Target, an SGNH/GDSL hydrolase family protein from Paraburkholderia terrae: MRSEFRVLFVGNSYTTRNDMPTMLARLLEAGIPDMQVKVDVLAFGGASLAAHWNRGEVQKRLAAQKWNAVVLQDQSTRPLRALKSMQEHVRRFVDEIQISGAKPYLYMTWARKNDPASQANIVTAFQGLAKVTGARVIPVGLA

Starting antibody Fv: VH: EVQLVESGGGLVKPGGSLKLSCAASGFTFSEYLMSWVRQTPEKRLELVAHISSEGSMTYYPDTVKGRFTISRDNAKNTLYLQMSSLKSEDTAMYYCTRSDLGIRAFDYWGQGTTLTVSS VL: DIVMTQSHKFMSTSVGDRVSITCKASQDIEDDLAWYQQRPGQSPKLLIYSASNRFTGVPDRFTGSGSGTDFTFTISSVQAEDLAVYYCQQYYSNPDTFGGGTKLEIK

Here is the predicted structure of the unmutated complex.
Amino acid sequence: MRSEFRVLFVGNSYTTRNDMPTMLARLLEAGIPDMQVKVDVLAFGGASLAAHWNRGEVQKRLAAQKWNAVVLQDQSTRPLRALKSMQEHVRRFVDEIQISGAKPYLYMTWARKNDPASQANIVTAFQGLAKVTGARVIPVGLA
Amino acid sequence: EVQLVESGGGLVKPGGSLKLSCAASGFTFSEYLMSWVRQTPEKRLELVAHISSEGSMTYYPDTVKGRFTISRDNAKNTLYLQMSSLKSEDTAMYYCTRSDLGIRAFDYWGQGTTLTVSS
Amino acid sequence: DIVMTQSHKFMSTSVGDRVSITCKASQDIEDDLAWYQQRPGQSPKLLIYSASNRFTGVPDRFTGSGSGTDFTFTISSVQAEDLAVYYCQQYYSNPDTFGGGTKLEIK
């Protein structure tokens, strides 16, 4: 059997509705074809990274087993409306993820169809987060 | 100005224990991953331990795992290394180091404190 | 553990010369590679991170290049104060590991 590449996706329940774990696994397997990618999801409705941090379950999952990657998704409005809080919680999680030995990723959201002008601001926010935290950005819309 | 000042080194017999301290100033200590790195008499550099900025995650290489404990007191801006079951191969200069998440490398180092383990 | 190899323990050079120090990783580490300078009697200082980014305050005569497994650190015009031991370090995978160091001396 191929070696497993274990991914923890930290997000909200709307992400799982689109079979995001399967789509992410296929995308990652295209980049690492000798490995089987397994994606586990930790999500609840409307969850922000601040809520995930305060709940403590991500920290528990990081301690309980080895992960190759952790993908962080904040609530979709927060890159524009609460960037300071988003940056702080991304920093906290990246710190924990890196020490655990996993690679941290940010799941970038896209502007809604009815507000395409905000897309540039979203990209700028995620690029800035990546620079200050060391996390790498996965563009949303791959699904 | 970022400053890291280690203390607590000395001479210890094999099997003994010692606690190192590192006093930090010139930056917001609680926002940074901190580490201990040692330099052997042969001048090799080796990771000893990492601790997350909140103190909740730690990492130890197999060479020290189970014998050394890294900890931090963010209210006192102090990093610690509790060492036990010391061996002659633990003899080294011990450096306190800081990592900025955007950089990830060890961007600032203290002057070090020397541990000698001999009978 | 990822082994970092610096093939030359010593290198001789003259002030004003261009010198390059190499570092090889035992596996692909992308660009998660740093270079440190340790002058006699001093602690290491970060010069380069992410293989090619100069740390704050580092003169532009210090450059880094490479990715994957093969990395090079270059001093474009050696100065007297550049006499030191230079270490590479990977931070791709725990534990972080260092090269054995390359001591730069002036003829």

The site is mostly helical, centred on target residues Glu88 to Ser100, with Trp53, Lys103, Val132, Thr133 and Arg136 around them. The antibody's heavy chain (HC) covers the central helix, while its light chain (LC) reaches Ile99, Lys103 and Arg136. Antibody residues carry an HC or LC label and are numbered sequentially along each chain; unlabelled residues are the target's.

Every structure and binding outcome here is computed, not measured. Each step makes one or more replacements in the parent, the best design up to that point.

## Step 1: HC position 54

How does HC E54M affect recognition of the target?

Result: Predicted recognition improves, and the replacement is kept. In CDR-H2, HC Glu54 forms salt bridges with Arg91 and Arg92, but also lies against Trp53 and near the like-charged Glu88. Methionine rests on Trp53 and Arg92, and HC Met57 gains contact with Ala63. Less repulsion and a nonpolar neighbour for the tryptophan probably outweigh the lost salt bridges.

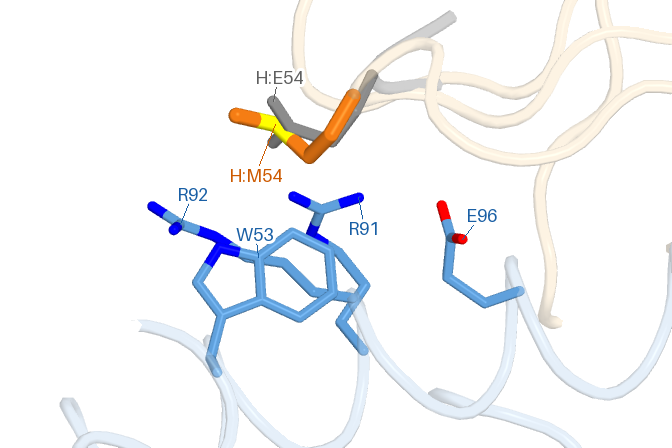
HC E54M, with the old side chain in gray, the new one in orange, and target residues Trp53, Arg91, Arg92 and Glu96 in blue. Dashes in these pictures mark polar contacts in a single prediction; a bond that most other predictions lack is treated as absent in the text.

## Step 2: HC positions 30, 51 and 101

Is HC S30N+I51L+L101M better than, worse than or the same as the parent?

Result: Worse in the prediction, so the parent stays. HC positions 30 and 51 only graze Arg91 and Ile99, respectively, before and after. In CDR-H3, HC Met101 keeps leucine's contacts with Val94, Asp95 and Thr133 but loses Arg91, while HC Leu33 gains Asp95. No single replacement can be blamed.

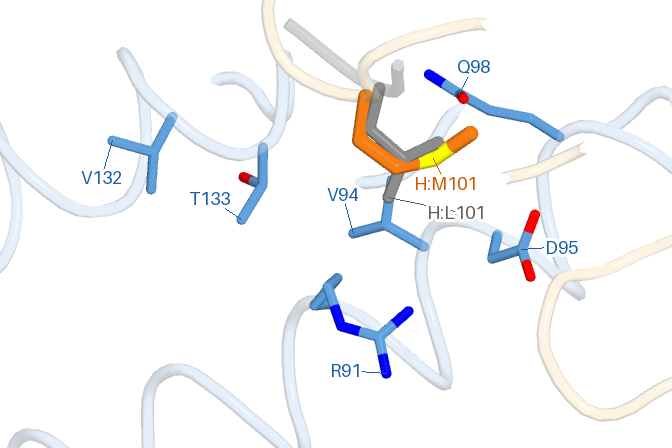
HC L101M among Arg91, Val94, Asp95, Gln98 and Thr133.

## Step 3: HC position 33

Does HC L33Q retain, exceed or fall short of the parent's binding?

Result: It is predicted to exceed it, and is carried forward. HC Leu33, in CDR-H1, leans on Ile99. Glutamine keeps that contact and hydrogen-bonds to Gln98 and to Asp95, including its backbone. An amide can both donate and accept hydrogen bonds, which seems to suit this polar patch. Meanwhile, HC Glu31 loses its hold on Arg91 and its proximity to Glu88.

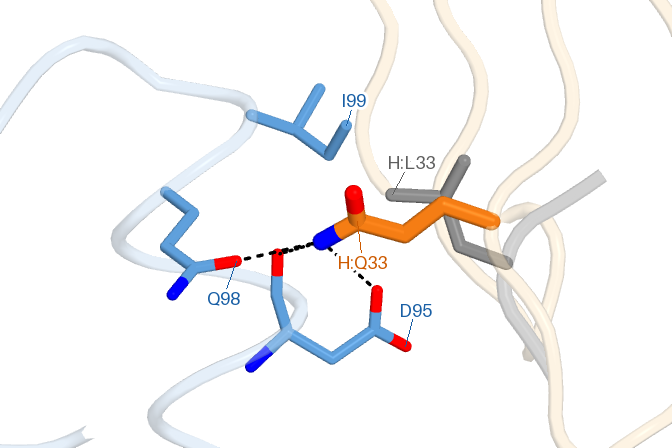
HC L33Q beside Asp95, Gln98 and Ile99.

## Step 4: HC position 57

What does HC M57L do to recognition?

Result: Modelled recognition suffers, and methionine stays. HC Met57 stretches across Leu62, Ala63, Glu96, Ile99 and Ser100. The shorter, branched leucine keeps all but Leu62, so the lost reach may account for the drop.

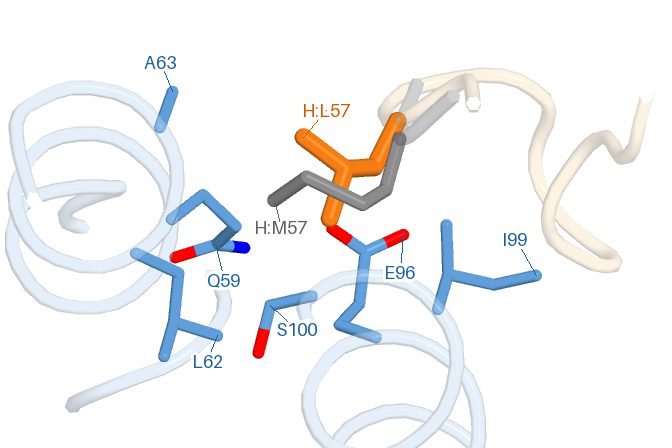
HC M57L with Leu62, Ala63, Glu96, Ile99 and Ser100.

## Step 5: HC position 52

Is HC S52R better, worse or the same for binding?

Result: Far worse by prediction, and it is dropped. HC Ser52, in CDR-H2, hydrogen-bonds to Glu96. Arginine might seem a natural partner for that acid, but the variant cannot be placed reliably on the target. The long side chain may simply lack room.

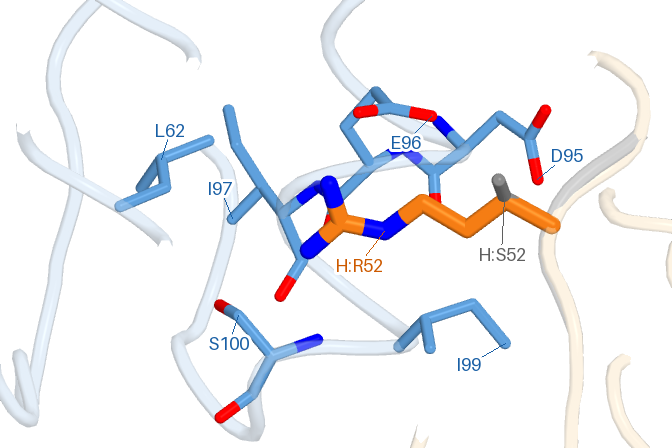
HC S52R laid onto the parent's pose, near Asp95, Glu96 and Ile99.

## Step 6: HC position 52 again

Does HC S52T match, exceed or fall short of the parent?

Result: Its computed binding falls short, so serine remains. Threonine sits against Asp95 and Ile99, without the hydrogen bond to Glu96. It still has a hydroxyl, but its extra methyl group plausibly keeps that hydroxyl out of position.

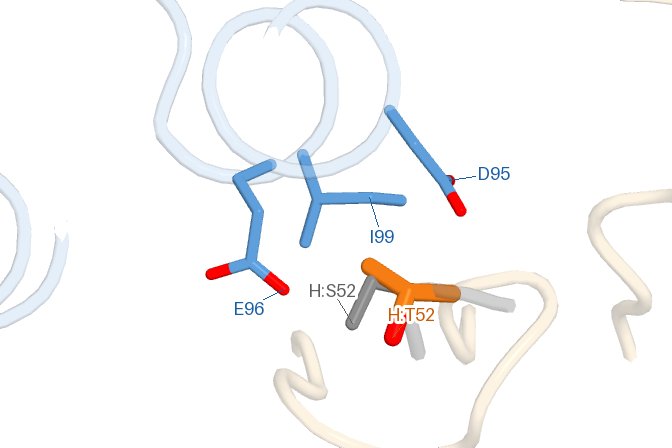
HC S52T beside Asp95, Glu96 and Ile99.

## Step 7: HC positions 50, 57 and 101

How does HC H50Y+M57I+L101V affect recognition?

Result: Predicted recognition looks essentially the same, and the parent stands. HC Tyr50 touches Ile99, as histidine does. HC Ile57 gives up Leu62 and Ala63. HC Val101 loses Arg91 but gains Val94 and Gln98, with a backbone hydrogen bond to the latter, and HC Glu31 re-engages Arg91. Gains and losses may be cancelling.

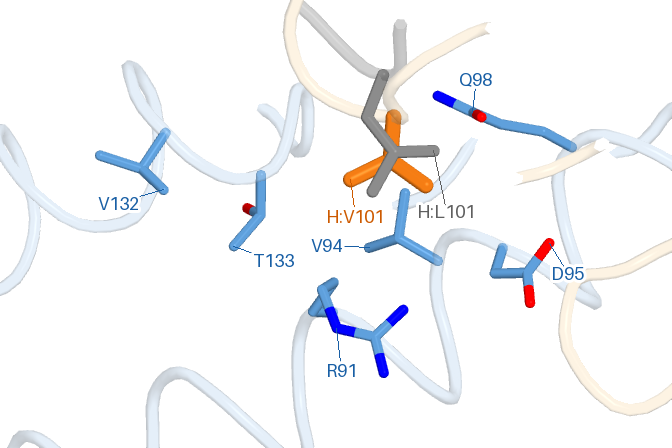
HC L101V among Arg91, Val94, Asp95, Gln98 and Thr133.

## Step 8: HC positions 30, 51 and 52

Is HC S30G+I51T+S52L better, worse or level with the parent?

Result: Much worse in the model, and all three are discarded. No trustworthy bound structure emerges. In the parent, HC Ser30 has no lasting target contact and HC Ile51 only brushes Ile99, whereas HC Ser52 bonds to Glu96. Steps 5 and 6 make S52L the likeliest cause, though it is not tested alone.

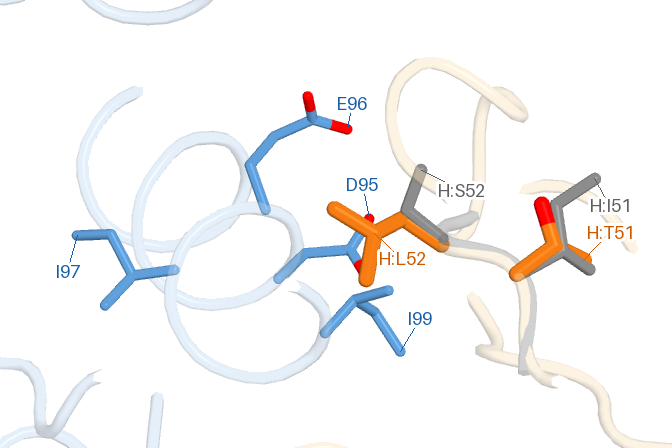
HC I51T+S52L laid onto the parent's pose, near Asp95, Glu96 and Ile99.

## Step 9: HC position 31

Does HC E31I retain, exceed or fall short of the parent's binding?

Result: It roughly retains the predicted binding and is not adopted. HC Glu31, in CDR-H1, hardly reaches Arg91 in this parent. Isoleucine settles against that arginine, and HC Leu101 picks up Val94, but the added contact brings no clear benefit.

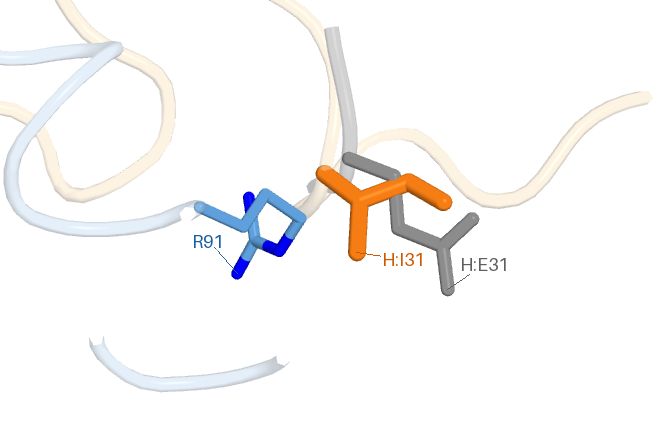
HC E31I next to Arg91.

## Step 10: HC position 101

What is the effect of HC L101M alone on recognition?

Result: Computed recognition improves, and this variant becomes the parent. HC Leu101 meets Arg91, Asp95 and Thr133. Methionine keeps these and adds Val94 and Gln98, including a backbone hydrogen bond to Gln98, although HC Gln33 loses its bond to the Asp95 backbone. The flexible side chain probably fits this surface more fully. The same replacement was part of a losing set in step 2, where its companions or the different parent may have masked the benefit.

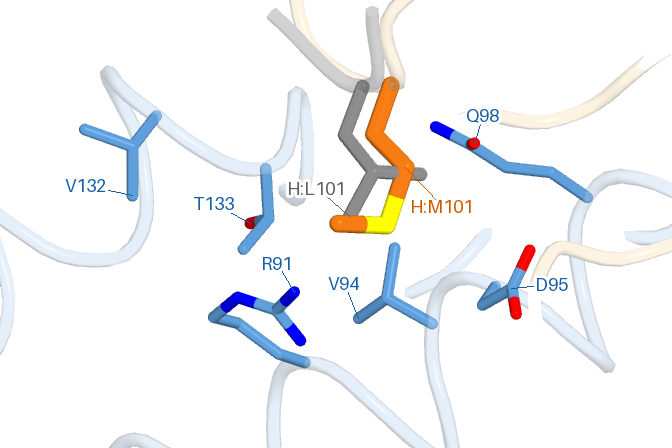
HC L101M with Arg91, Val94, Asp95, Gln98 and Thr133.

## Step 11: HC positions 50 and 99, LC position 31

Is HC H50I+S99T with LC D31Q better, worse or the same?

Result: Better, as predicted by the model, and all three are kept. HC Ile50 takes over histidine's contact with Ile99, making a fully nonpolar pairing. HC position 99 and LC position 31 have no persistent target contact before or after.

Elsewhere, HC Glu31 regains its backbone bond to Arg91 but nears Glu88, and HC Ser52 shifts from Ile99 toward Glu96. HC Met57 loses Ser100, and HC Met101 loses its bond to Gln98. These mixed changes do not explain the gain or tie it to one replacement.

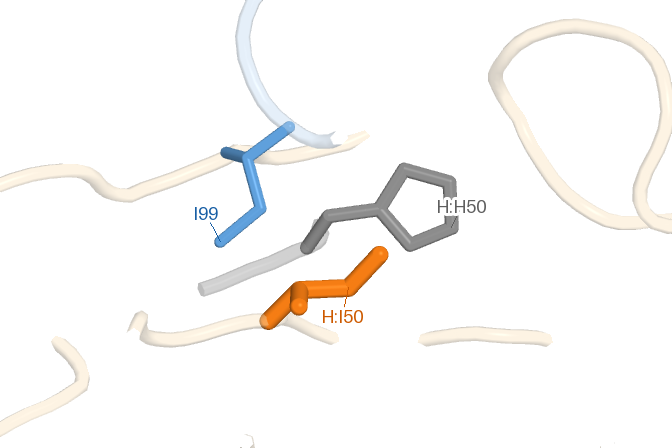
HC H50I next to Ile99.

## Step 12: HC position 33 again

Does HC Q33I hold, exceed or fall short of the parent's binding?

Result: It is expected to fall far short, and glutamine stays. Isoleucine touches Asp95 and Ile99 but cannot reproduce the hydrogen bonds to Asp95 and Gln98. HC Ser53 also loses its backbone bond to Asp95, and HC Met101 slips off Arg91. Together with step 3, this suggests that nonpolar contact is a poor substitute for the amide.

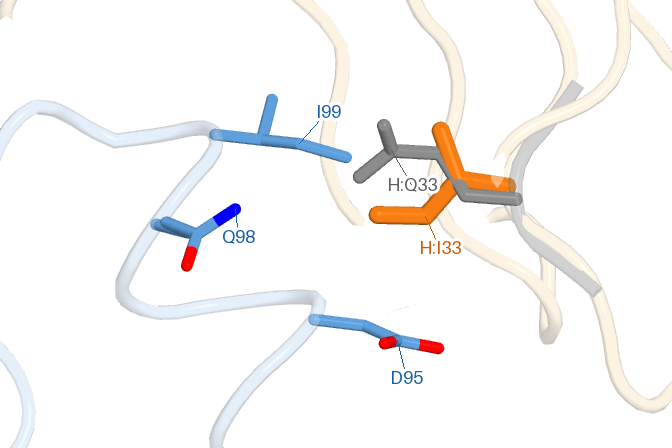
HC Q33I beside Asp95, Gln98 and Ile99.

## Step 13: HC position 100

How does HC D100H affect recognition?

Result: Predicted recognition suffers badly, so aspartate is retained. HC Asp100 only skims Val132, and histidine makes no consistent contact. However, the neighbouring HC Met101 loses Val94 and Asp95, and HC Ser52 sits less closely against Glu96. The aspartate may matter indirectly, by shaping CDR-H3.

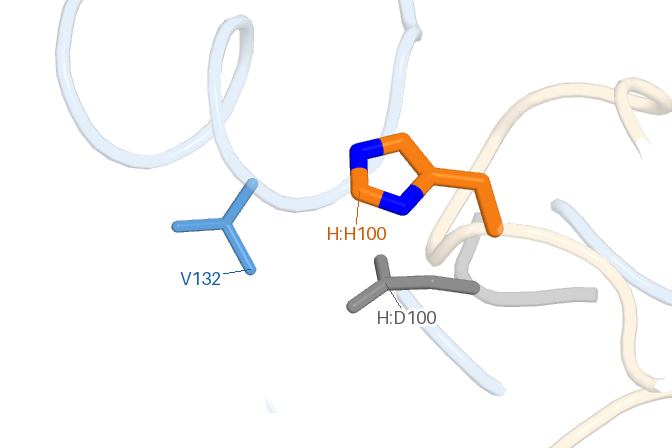
HC D100H near Val132.

## Step 14: HC position 51

Is HC I51V better, worse or the same?

Result: About the same in the prediction, leaving the parent in place. Both side chains are branched and nonpolar, and this CDR-H2 position makes only glancing contact with Ile99 either way.

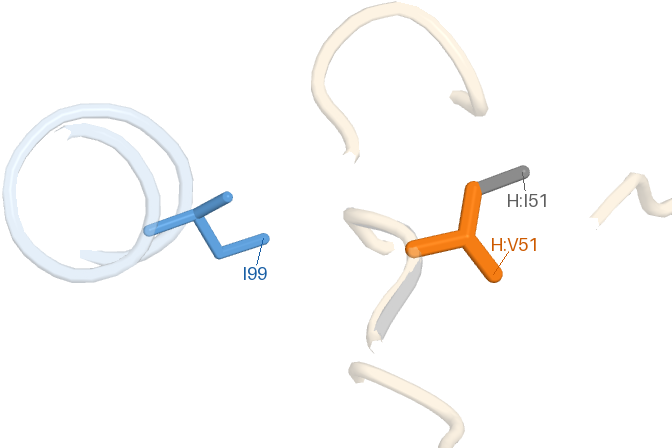
HC I51V near Ile99.

## Step 15: HC position 59

Does HC Y59F retain, exceed or fall short of the parent's binding?

Result: It approximately retains the modelled binding and is not carried forward. Both rings lie at the fringe of Ile99, so the tyrosine hydroxyl appears to add little.

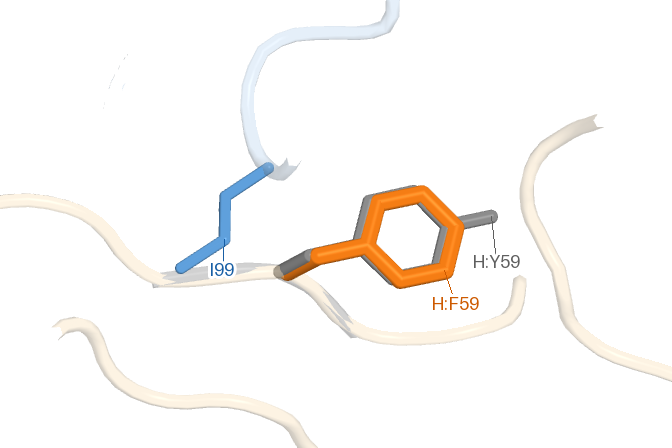
HC Y59F near Ile99.

## The final design

The best design comes from step 11 and carries HC L33Q+H50I+E54M+S99T+L101M with LC D31Q. It is predicted to bind far better than the starting antibody, and its interface is modelled with confidence.

Final sequence: VH: EVQLVESGGGLVKPGGSLKLSCAASGFTFSEYQMSWVRQTPEKRLELVAIISSMGSMTYYPDTVKGRFTISRDNAKNTLYLQMSSLKSEDTAMYYCTRTDMGIRAFDYWGQGTTLTVSS VL: DIVMTQSHKFMSTSVGDRVSITCKASQDIEQDLAWYQQRPGQSPKLLIYSASNRFTGVPDRFTGSGSGTDFTFTISSVQAEDLAVYYCQQYYSNPDTFGGGTKLEIK

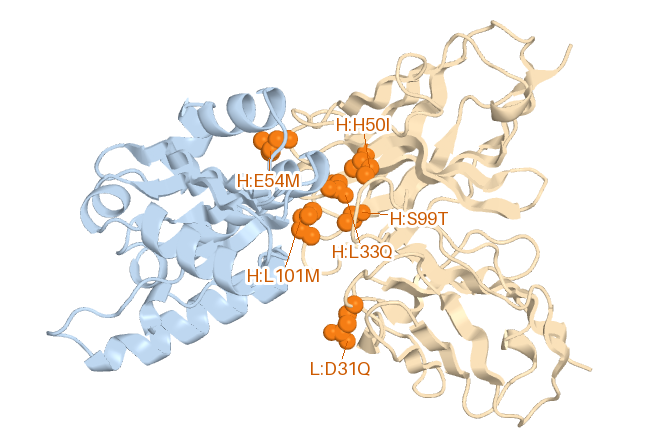
The final complex, with the target in pale blue, the antibody in pale orange, and side chains that differ from the start as orange spheres.

## What this target wants

Along the central helix, the predictions favor well-placed, uncharged hydrogen-bonding groups. HC Gln33 pairs with Asp95 and Gln98, HC Ser52 and HC Ser56 with Glu96, and HC Ser53 with Arg91 and Asp95.

Around that core, they favor flexible nonpolar side chains: HC Met54 against Trp53 and Arg92, HC Met57 reaching Leu62, and HC Met101 spanning Arg91, Val94, Asp95, Gln98 and Thr133. HC Ile50 covers Ile99, though its own contribution is unresolved.

Other contacts persist from start to finish but are never tested. HC Gly102 bonds to the Val132 backbone, LC Glu30 forms a salt bridge with Arg136, and LC Tyr92 and LC Asn94 hydrogen-bond to Lys103 and Ile99, respectively.

The predictions argue against anything larger than serine at HC 52, a nonpolar residue at HC 33, glutamate at HC 54 and leucine at HC 57. They also favor keeping HC Asp100 over histidine, despite its slight contact. HC positions 31, 51 and 59 tolerate the single replacements tried, with no clear predicted gain.